The target was an ArsR/SmtB family transcription factor from Micrococcales, possibly a single domain of it: MPRYLRTSESDYVEDPIAALGNMLRANIIGYVRRHGPSRRGEIAAALDVGYPAVAKALRVLVDSGVLETQPAQPRQGQVVWYTVNQDVVSEMWMRLGDAIGEL

The starting binder was a nanobody (VHH), numbered here sequentially along the chain: EVQLVESGGGLVQPGGSLRLSCAASGRISSSAVIGWFRQAPGKGRELVASIRWRSGRTYYPDSVEGRFTISRDNAKRMVYLQMNSLRAEDTAVYYCAAVQADSSGNPVPYWGQGTQVTVSS

In silico complex, binder last:
Amino acid sequence: MPRYLRTSESDYVEDPIAALGNMLRANIIGYVRRHGPSRRGEIAAALDVGYPAVAKALRVLVDSGVLETQPAQPRQGQVVWYTVNQDVVSEMWMRLGDAIGEL
Amino acid sequence: EVQLVESGGGLVQPGGSLRLSCAASGRISSSAVIGWFRQAPGKGRELVASIRWRSGRTYYPDSVEGRFTISRDNAKRMVYLQMNSLRAEDTAVYYCAAVQADSSGNPVPYWGQGTQVTVSS
């Protein structure tokens, strides 16, 4: 696992490449990139996926830093908007391109 | 559009150290990731380190973890690669590269011209 997962001297962050572990997560990233700030219900409806699966995928994407929420630490019942961290997308693009030999 | 110029390459003995620099000019997006790639003779290019321009968060592949350290100085628009415990197999042309979003939001790579590192007795 990448060394940046150490927690004692920086925030614990999942590896963004690992967050691309399935097509649902990839499709969520693509949706939010195309549409801007999005709510869980909008994403679930657009991708035709049940709320539990979307909620789980969104949690993984936020933990990895690929997505952020507004508010940053949502309380139960708050409306939550998901946005994409473009620098994380750029890192994912660079690392994937390297791994498959396209860079 | 960002332009990248590498410097600091040279000849060094095995076990030695070398620090590469990458000067960035033009537009650097907050979405930018800067990386160092290397290409040994007859081989493909490979990533050896990257750093997110905004946050400073770094990534290293397993092959170089522990020997190389990437850093950046936002104010000076510089990215550095500290290479320690150098080995003959580190001999390569080292390229600084950036990936950042263009005006349409699509990630686009930008490459420097490269600097030669030779590790030899």

The site lay mainly on the target's helical stretch from Asp87 to Asp98, together with Arg33 and the loop residues Gln86 and Leu103. The nanobody covered the target's Trp93, Met94 and Leu103 with CDR3 and framework side chains, while CDR1 and CDR2 faced the more polar Gln86, Asp87, Ser90, Glu91 and Arg95. All structures and effects on binding described here came from computation rather than experiment.

The first trial put isoleucine in place of the binder's Pro107, in CDR3, and predicted binding was improved. Proline had touched only the target's Trp93, whereas isoleucine also reached Val89 and Arg33. The wider nonpolar contact apparently outweighed the loss of a backbone hydrogen bond from the binder's Ser31 to the target's Ser90. This design became the running best.

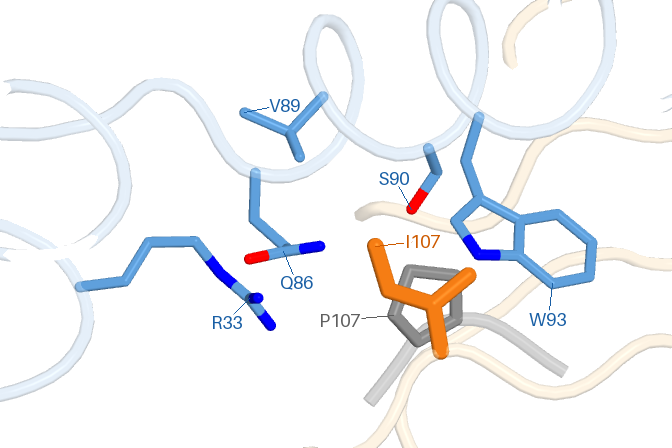
Isoleucine (orange) in place of Pro107 (gray), with the target's Arg33, Val89 and Trp93 among the residues in blue. Only one of the repeated predictions is pictured each time, with dashes for its possible hydrogen bonds; the discussion ignores those that don't recur across predictions.

Tyrosine in place of Pro109, also in CDR3, scored far below the running best. Proline had rested against the target's Trp93 and Leu103, but the variant could not be placed reliably on the target. The large aromatic ring may have been too bulky for that space.

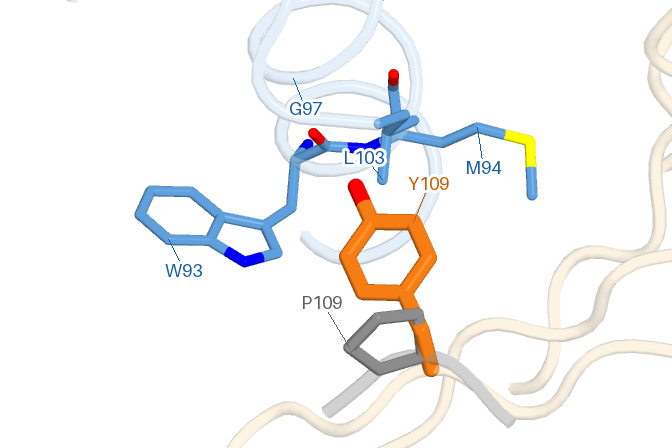
Tyrosine in place of Pro109, with the target's Trp93, Met94 and Leu103.

In CDR2, tyrosine in place of Arg52 was predicted to impair binding. Arginine had formed a salt bridge with the target's Glu91. Tyrosine hydrogen-bonded to that glutamate and lay against Asp87 and Val88, while the binder's Arg45 gained contact with the target's Leu103. These additions evidently did not compensate for losing a positive charge beside acidic residues.

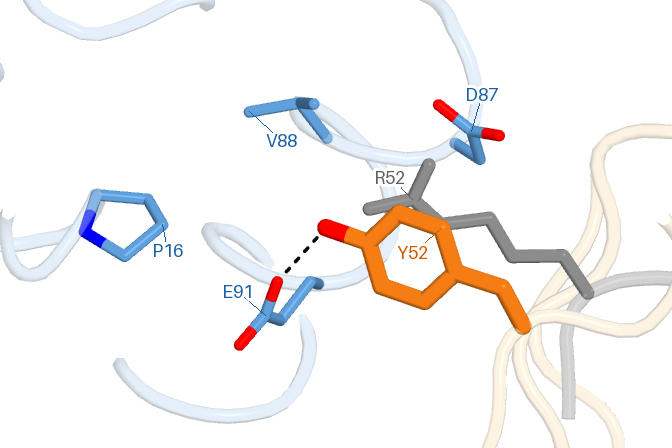
Tyrosine in place of Arg52, with the target's Asp87, Val88 and Glu91.

Aspartate in place of Ser31 in CDR1, combined with arginine in place of Tyr59 in CDR2, was predicted to be severely damaging. Serine had adjoined the target's Gln86 and Asp87, and tyrosine had leaned on its Arg95. No dependable complex emerged for the variant. Each swap could have brought like charges together, but their effects could not be separated.

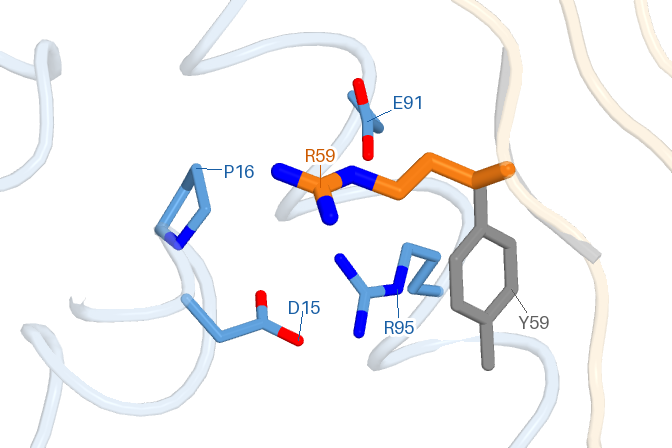
Arginine in place of Tyr59, with the variant laid onto the earlier design's pose near the target's Glu91 and Arg95.

The next trial put glutamine in place of Ser31 and asparagine in place of Tyr59, and predicted binding was greatly reduced. Again the binder's position was uncertain. Both new side chains were neutral, so charge repulsion could not be the cause here. Crowding near the target's Gln86 and Asp87, or loss of the ring against its Arg95, remained possible.

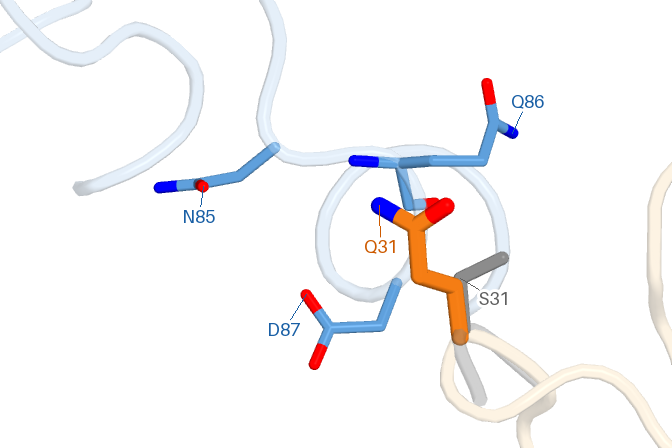
Glutamine in place of Ser31, with the target's Asn85, Gln86 and Asp87.

With histidine in place of Arg52, the design scored far below the running best. Histidine touched the target's Asp87 and Val88 and hydrogen-bonded to Glu91, whose salt bridge passed to the binder's Arg57. Like tyrosine, the mostly uncharged histidine seemed a poor substitute for arginine, although the contacts did not explain why it fared so much worse.

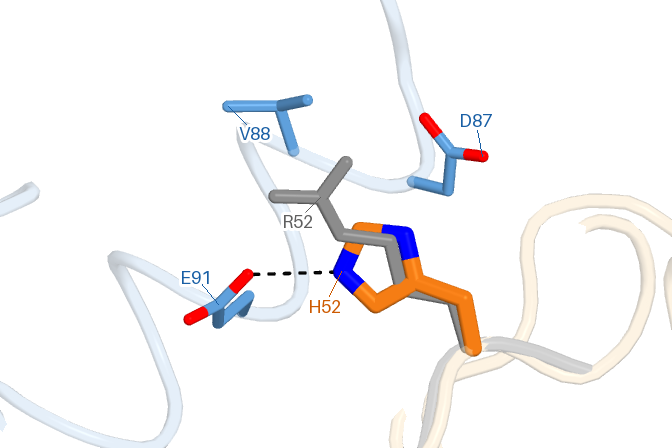
Histidine in place of Arg52, with the old binder laid onto the new pose beside the target's Asp87, Val88 and Glu91.

Aspartate in place of Pro109 reduced predicted binding. It retained the target's Leu103 but lost Trp93. Elsewhere the binder's Ser31 regained its hydrogen bond to Ser90 and left Asp87, and its Ile107 left Val89. Taken with the tyrosine result, this suggested that the hydrophobic patch suited a compact nonpolar residue, and proline's rigidity may also have supported the loop.

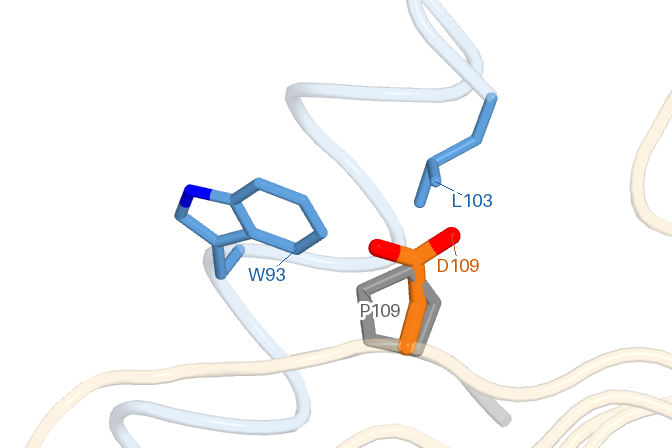
Aspartate in place of Pro109, with the target's Trp93 and Leu103.

Lysine in place of Arg52, together with arginine in place of Tyr59, was predicted to impair binding greatly. The modelling gave no trustworthy arrangement in which to follow the former contacts with the target's Glu91 and Arg95. Lysine preserved the positive charge, but Arg59 had already appeared in another strongly disfavored pair, so lysine itself could not be judged.

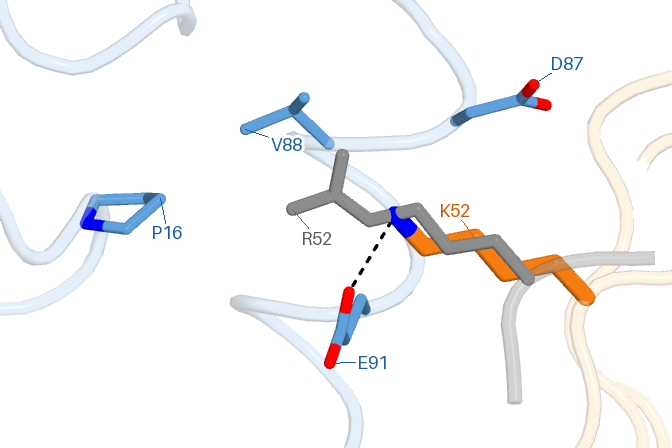
Lysine in place of Arg52, with the target's Asp87, Val88 and Glu91.

Asparagine in place of Val33, in CDR1, was predicted to be damaging. Valine had fitted against the target's Ser90, Glu91 and Met94. Asparagine gave up Ser90 and hydrogen-bonded to the backbone of Asp87, while the binder's Leu47 lost Met94 and its Ile107 lost Val89. The new bond probably did not repay the looser nonpolar packing.

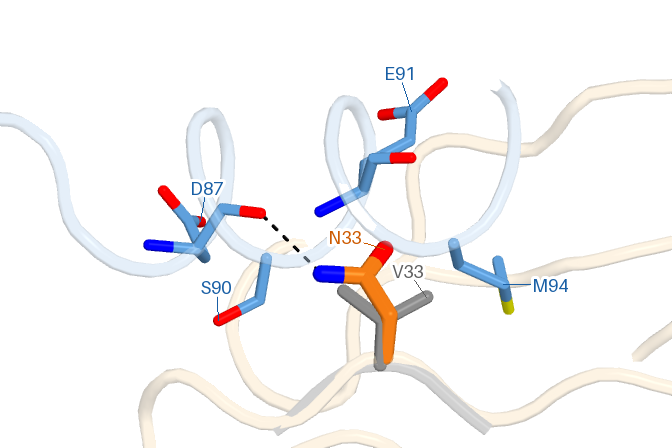
Asparagine in place of Val33, with the target's Asp87, Ser90, Glu91 and Met94.

Predicted binding was sharply reduced by histidine in place of Val33. Where valine had nestled beside the target's Met94, histidine yielded no credible binding geometry. Both replacements were larger and more polar than valine, which pointed to a tight space suited to a small hydrophobic side chain.

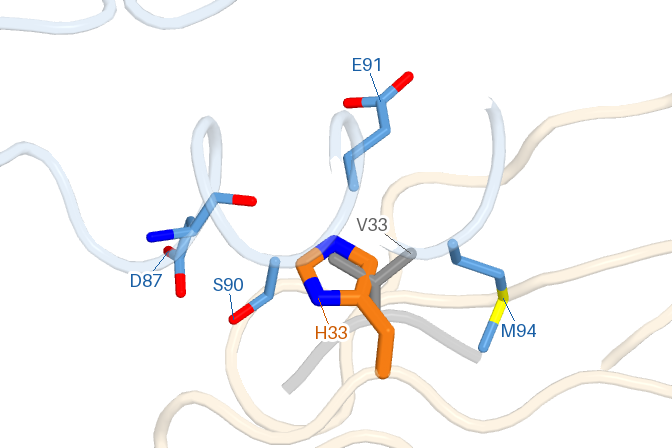
Histidine in place of Val33, with the target's Ser90, Glu91 and Met94.

Valine in place of Ile107 scored below the running best. Shorter by one carbon, it kept the target's Trp93 but no longer reached Arg33 or Val89, and the hydrogen bond between the binder's Ser31 and the target's Ser90 returned. The contacts thus resembled those of the original proline, implying that isoleucine's advantage lay in its reach.

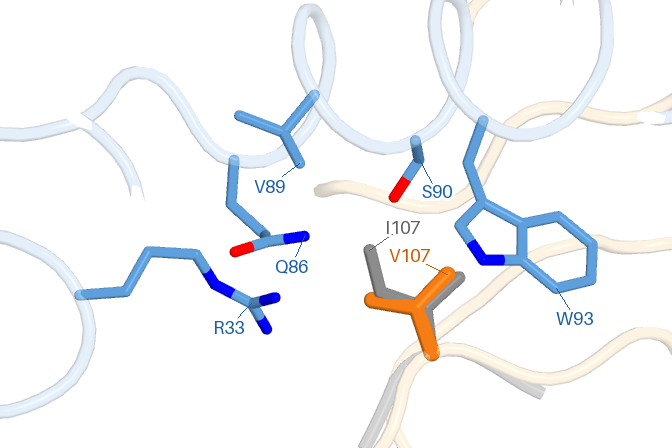
Valine in place of Ile107, with the target's Arg33, Val89 and Trp93.

On its own, asparagine in place of Tyr59 was predicted to impair binding. It still touched the target's Arg95, but presumably offered less surface than an aromatic ring, which can lie along an arginine side chain. The loss was smaller than when Gln31 accompanied it, suggesting that glutamine had added to the earlier damage.

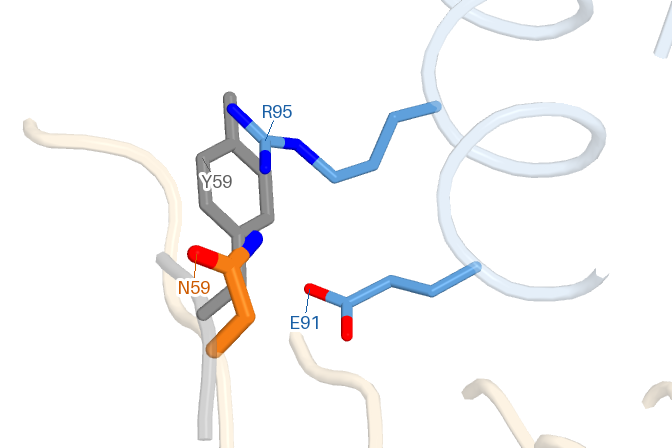
Asparagine in place of Tyr59, with the target's Glu91 and Arg95.

Threonine in place of Ser31, paired with leucine in place of Ala101 in CDR3, was predicted to be advantageous. Threonine maintained serine's contacts with the target's Gln86 and Asp87, and leucine reached Gln86 from a position that had made no consistent contact. The binder's Val99 lost Ser90 and its Ile107 lost Val89 in this model. Fuller coverage of Gln86 may have explained the gain, though neither swap could be credited alone. Both were carried into the new running best.

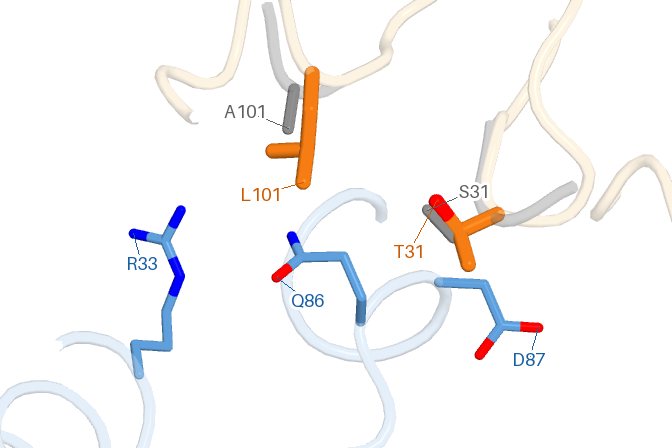
Threonine in place of Ser31 and leucine in place of Ala101, with the target's Arg33, Gln86 and Asp87.

Threonine in place of Ser55, in CDR2, left predicted binding essentially unchanged. Serine had made no lasting contact, and threonine only grazed the target's Asp87, as befitted a position at the rim of the interface. The swap was not kept.

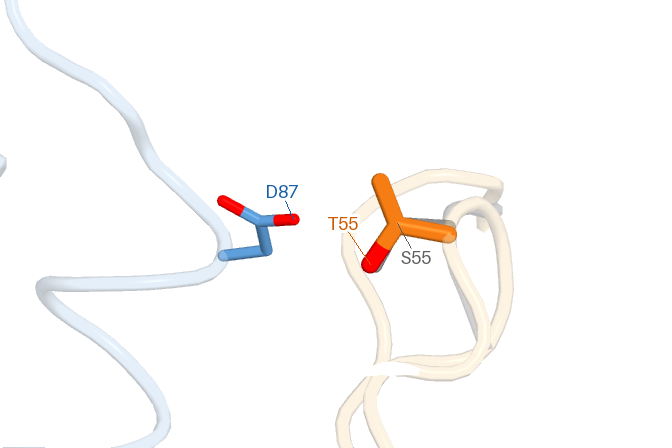
Threonine in place of Ser55, with the target's Asp87.

Arginine in place of Asn106, in CDR3, scored above the running best and was carried forward. Neither side chain engaged the target consistently, so the contacts offered no explanation. An effect on loop conformation or long-range electrostatics was conceivable.

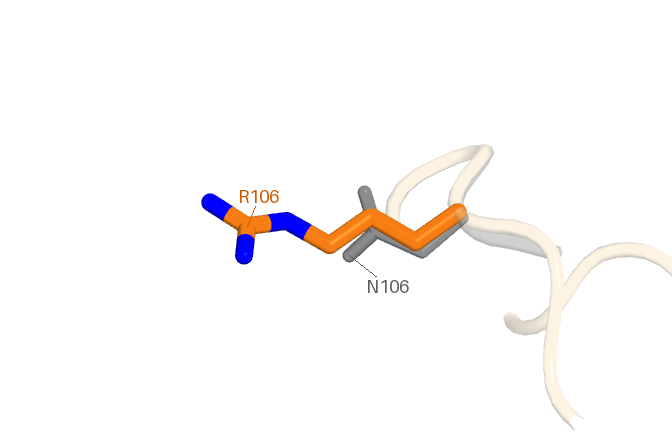
Arginine in place of Asn106, with no target residue close enough to be drawn.

Valine in place of Leu101 was predicted to be tolerated, scoring about level with the running best. Both residues met the target's Gln86, so leucine's extra length appeared dispensable. Leucine was nevertheless retained.

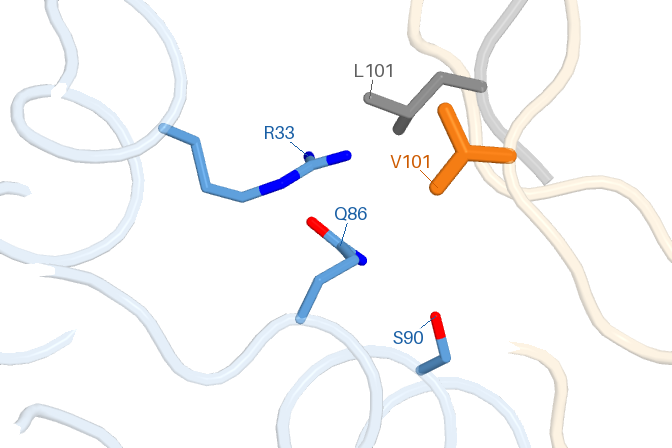
Valine in place of Leu101, with the target's Arg33, Gln86 and Ser90.

With valine in place of Thr31, predicted binding was reduced. Although similar in shape, valine lost threonine's contacts with the target's Gln86 and Asp87. The binder's Val33 also left Ser90 and Glu91, and its Arg52 left Asp87, while its Ala32 and Ile107 picked up Asp87 and Ser90, respectively. Exchanging a hydroxyl for a methyl group probably suited this polar edge poorly.

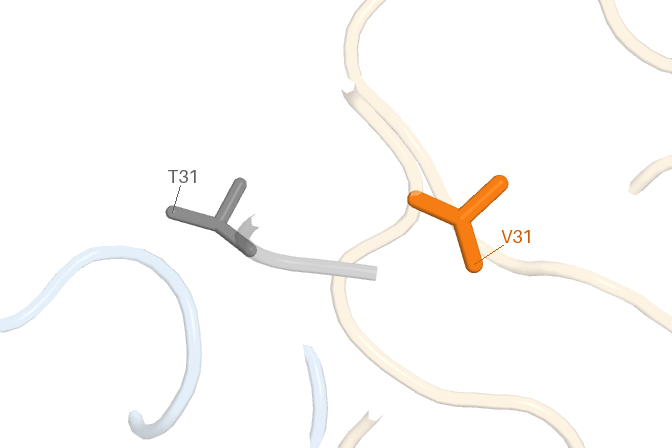
Valine in place of Thr31, with the old binder laid onto the new pose and no target residue close enough to be drawn.

The best design overall carried Thr31, Leu101, Arg106 and Ile107. It scored far above the starting nanobody, and its interface was predicted with confidence. Its sequence was: EVQLVESGGGLVQPGGSLRLSCAASGRISSTAVIGWFRQAPGKGRELVASIRWRSGRTYYPDSVEGRFTISRDNAKRMVYLQMNSLRAEDTAVYYCAAVQLDSSGRIVPYWGQGTQVTVSS

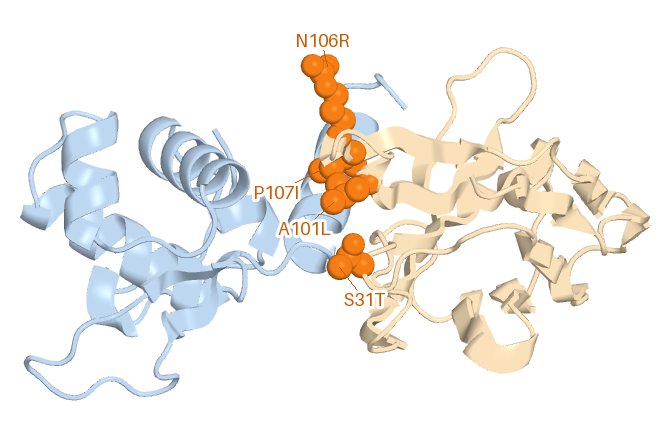
The whole final complex, with the target in pale blue, the binder in pale orange and the side chains that differ from the start as orange spheres.

Taken together, the predictions favored close nonpolar packing over the target's Val89, Trp93, Met94 and Leu103. On the binder, this meant a small hydrophobic residue at position 33, the reach of isoleucine at 107 and a compact proline at 109. Val99 and the framework residues Phe37, Leu47 and Trp111 completed that surface, and the backbones of Leu47 and Gly105 hydrogen-bonded to the target's Asp98 and Arg33, respectively, though none of these positions was varied.

Along the polar side, the predictions favored arginine at binder position 52 for the target's Glu91, tyrosine at 59 for its Arg95, and a small hydroxyl-bearing residue at 31 beside its Gln86 and Asp87. Leucine or valine served at 101, and arginine was preferred at 106 for reasons that remained unclear. The changes to avoid were bulk or polarity at 33, bulk or negative charge at 109, shortening at 59 or 107, loss of the hydroxyl at 31, and trading the salt bridge at 52 for a neutral hydrogen bond.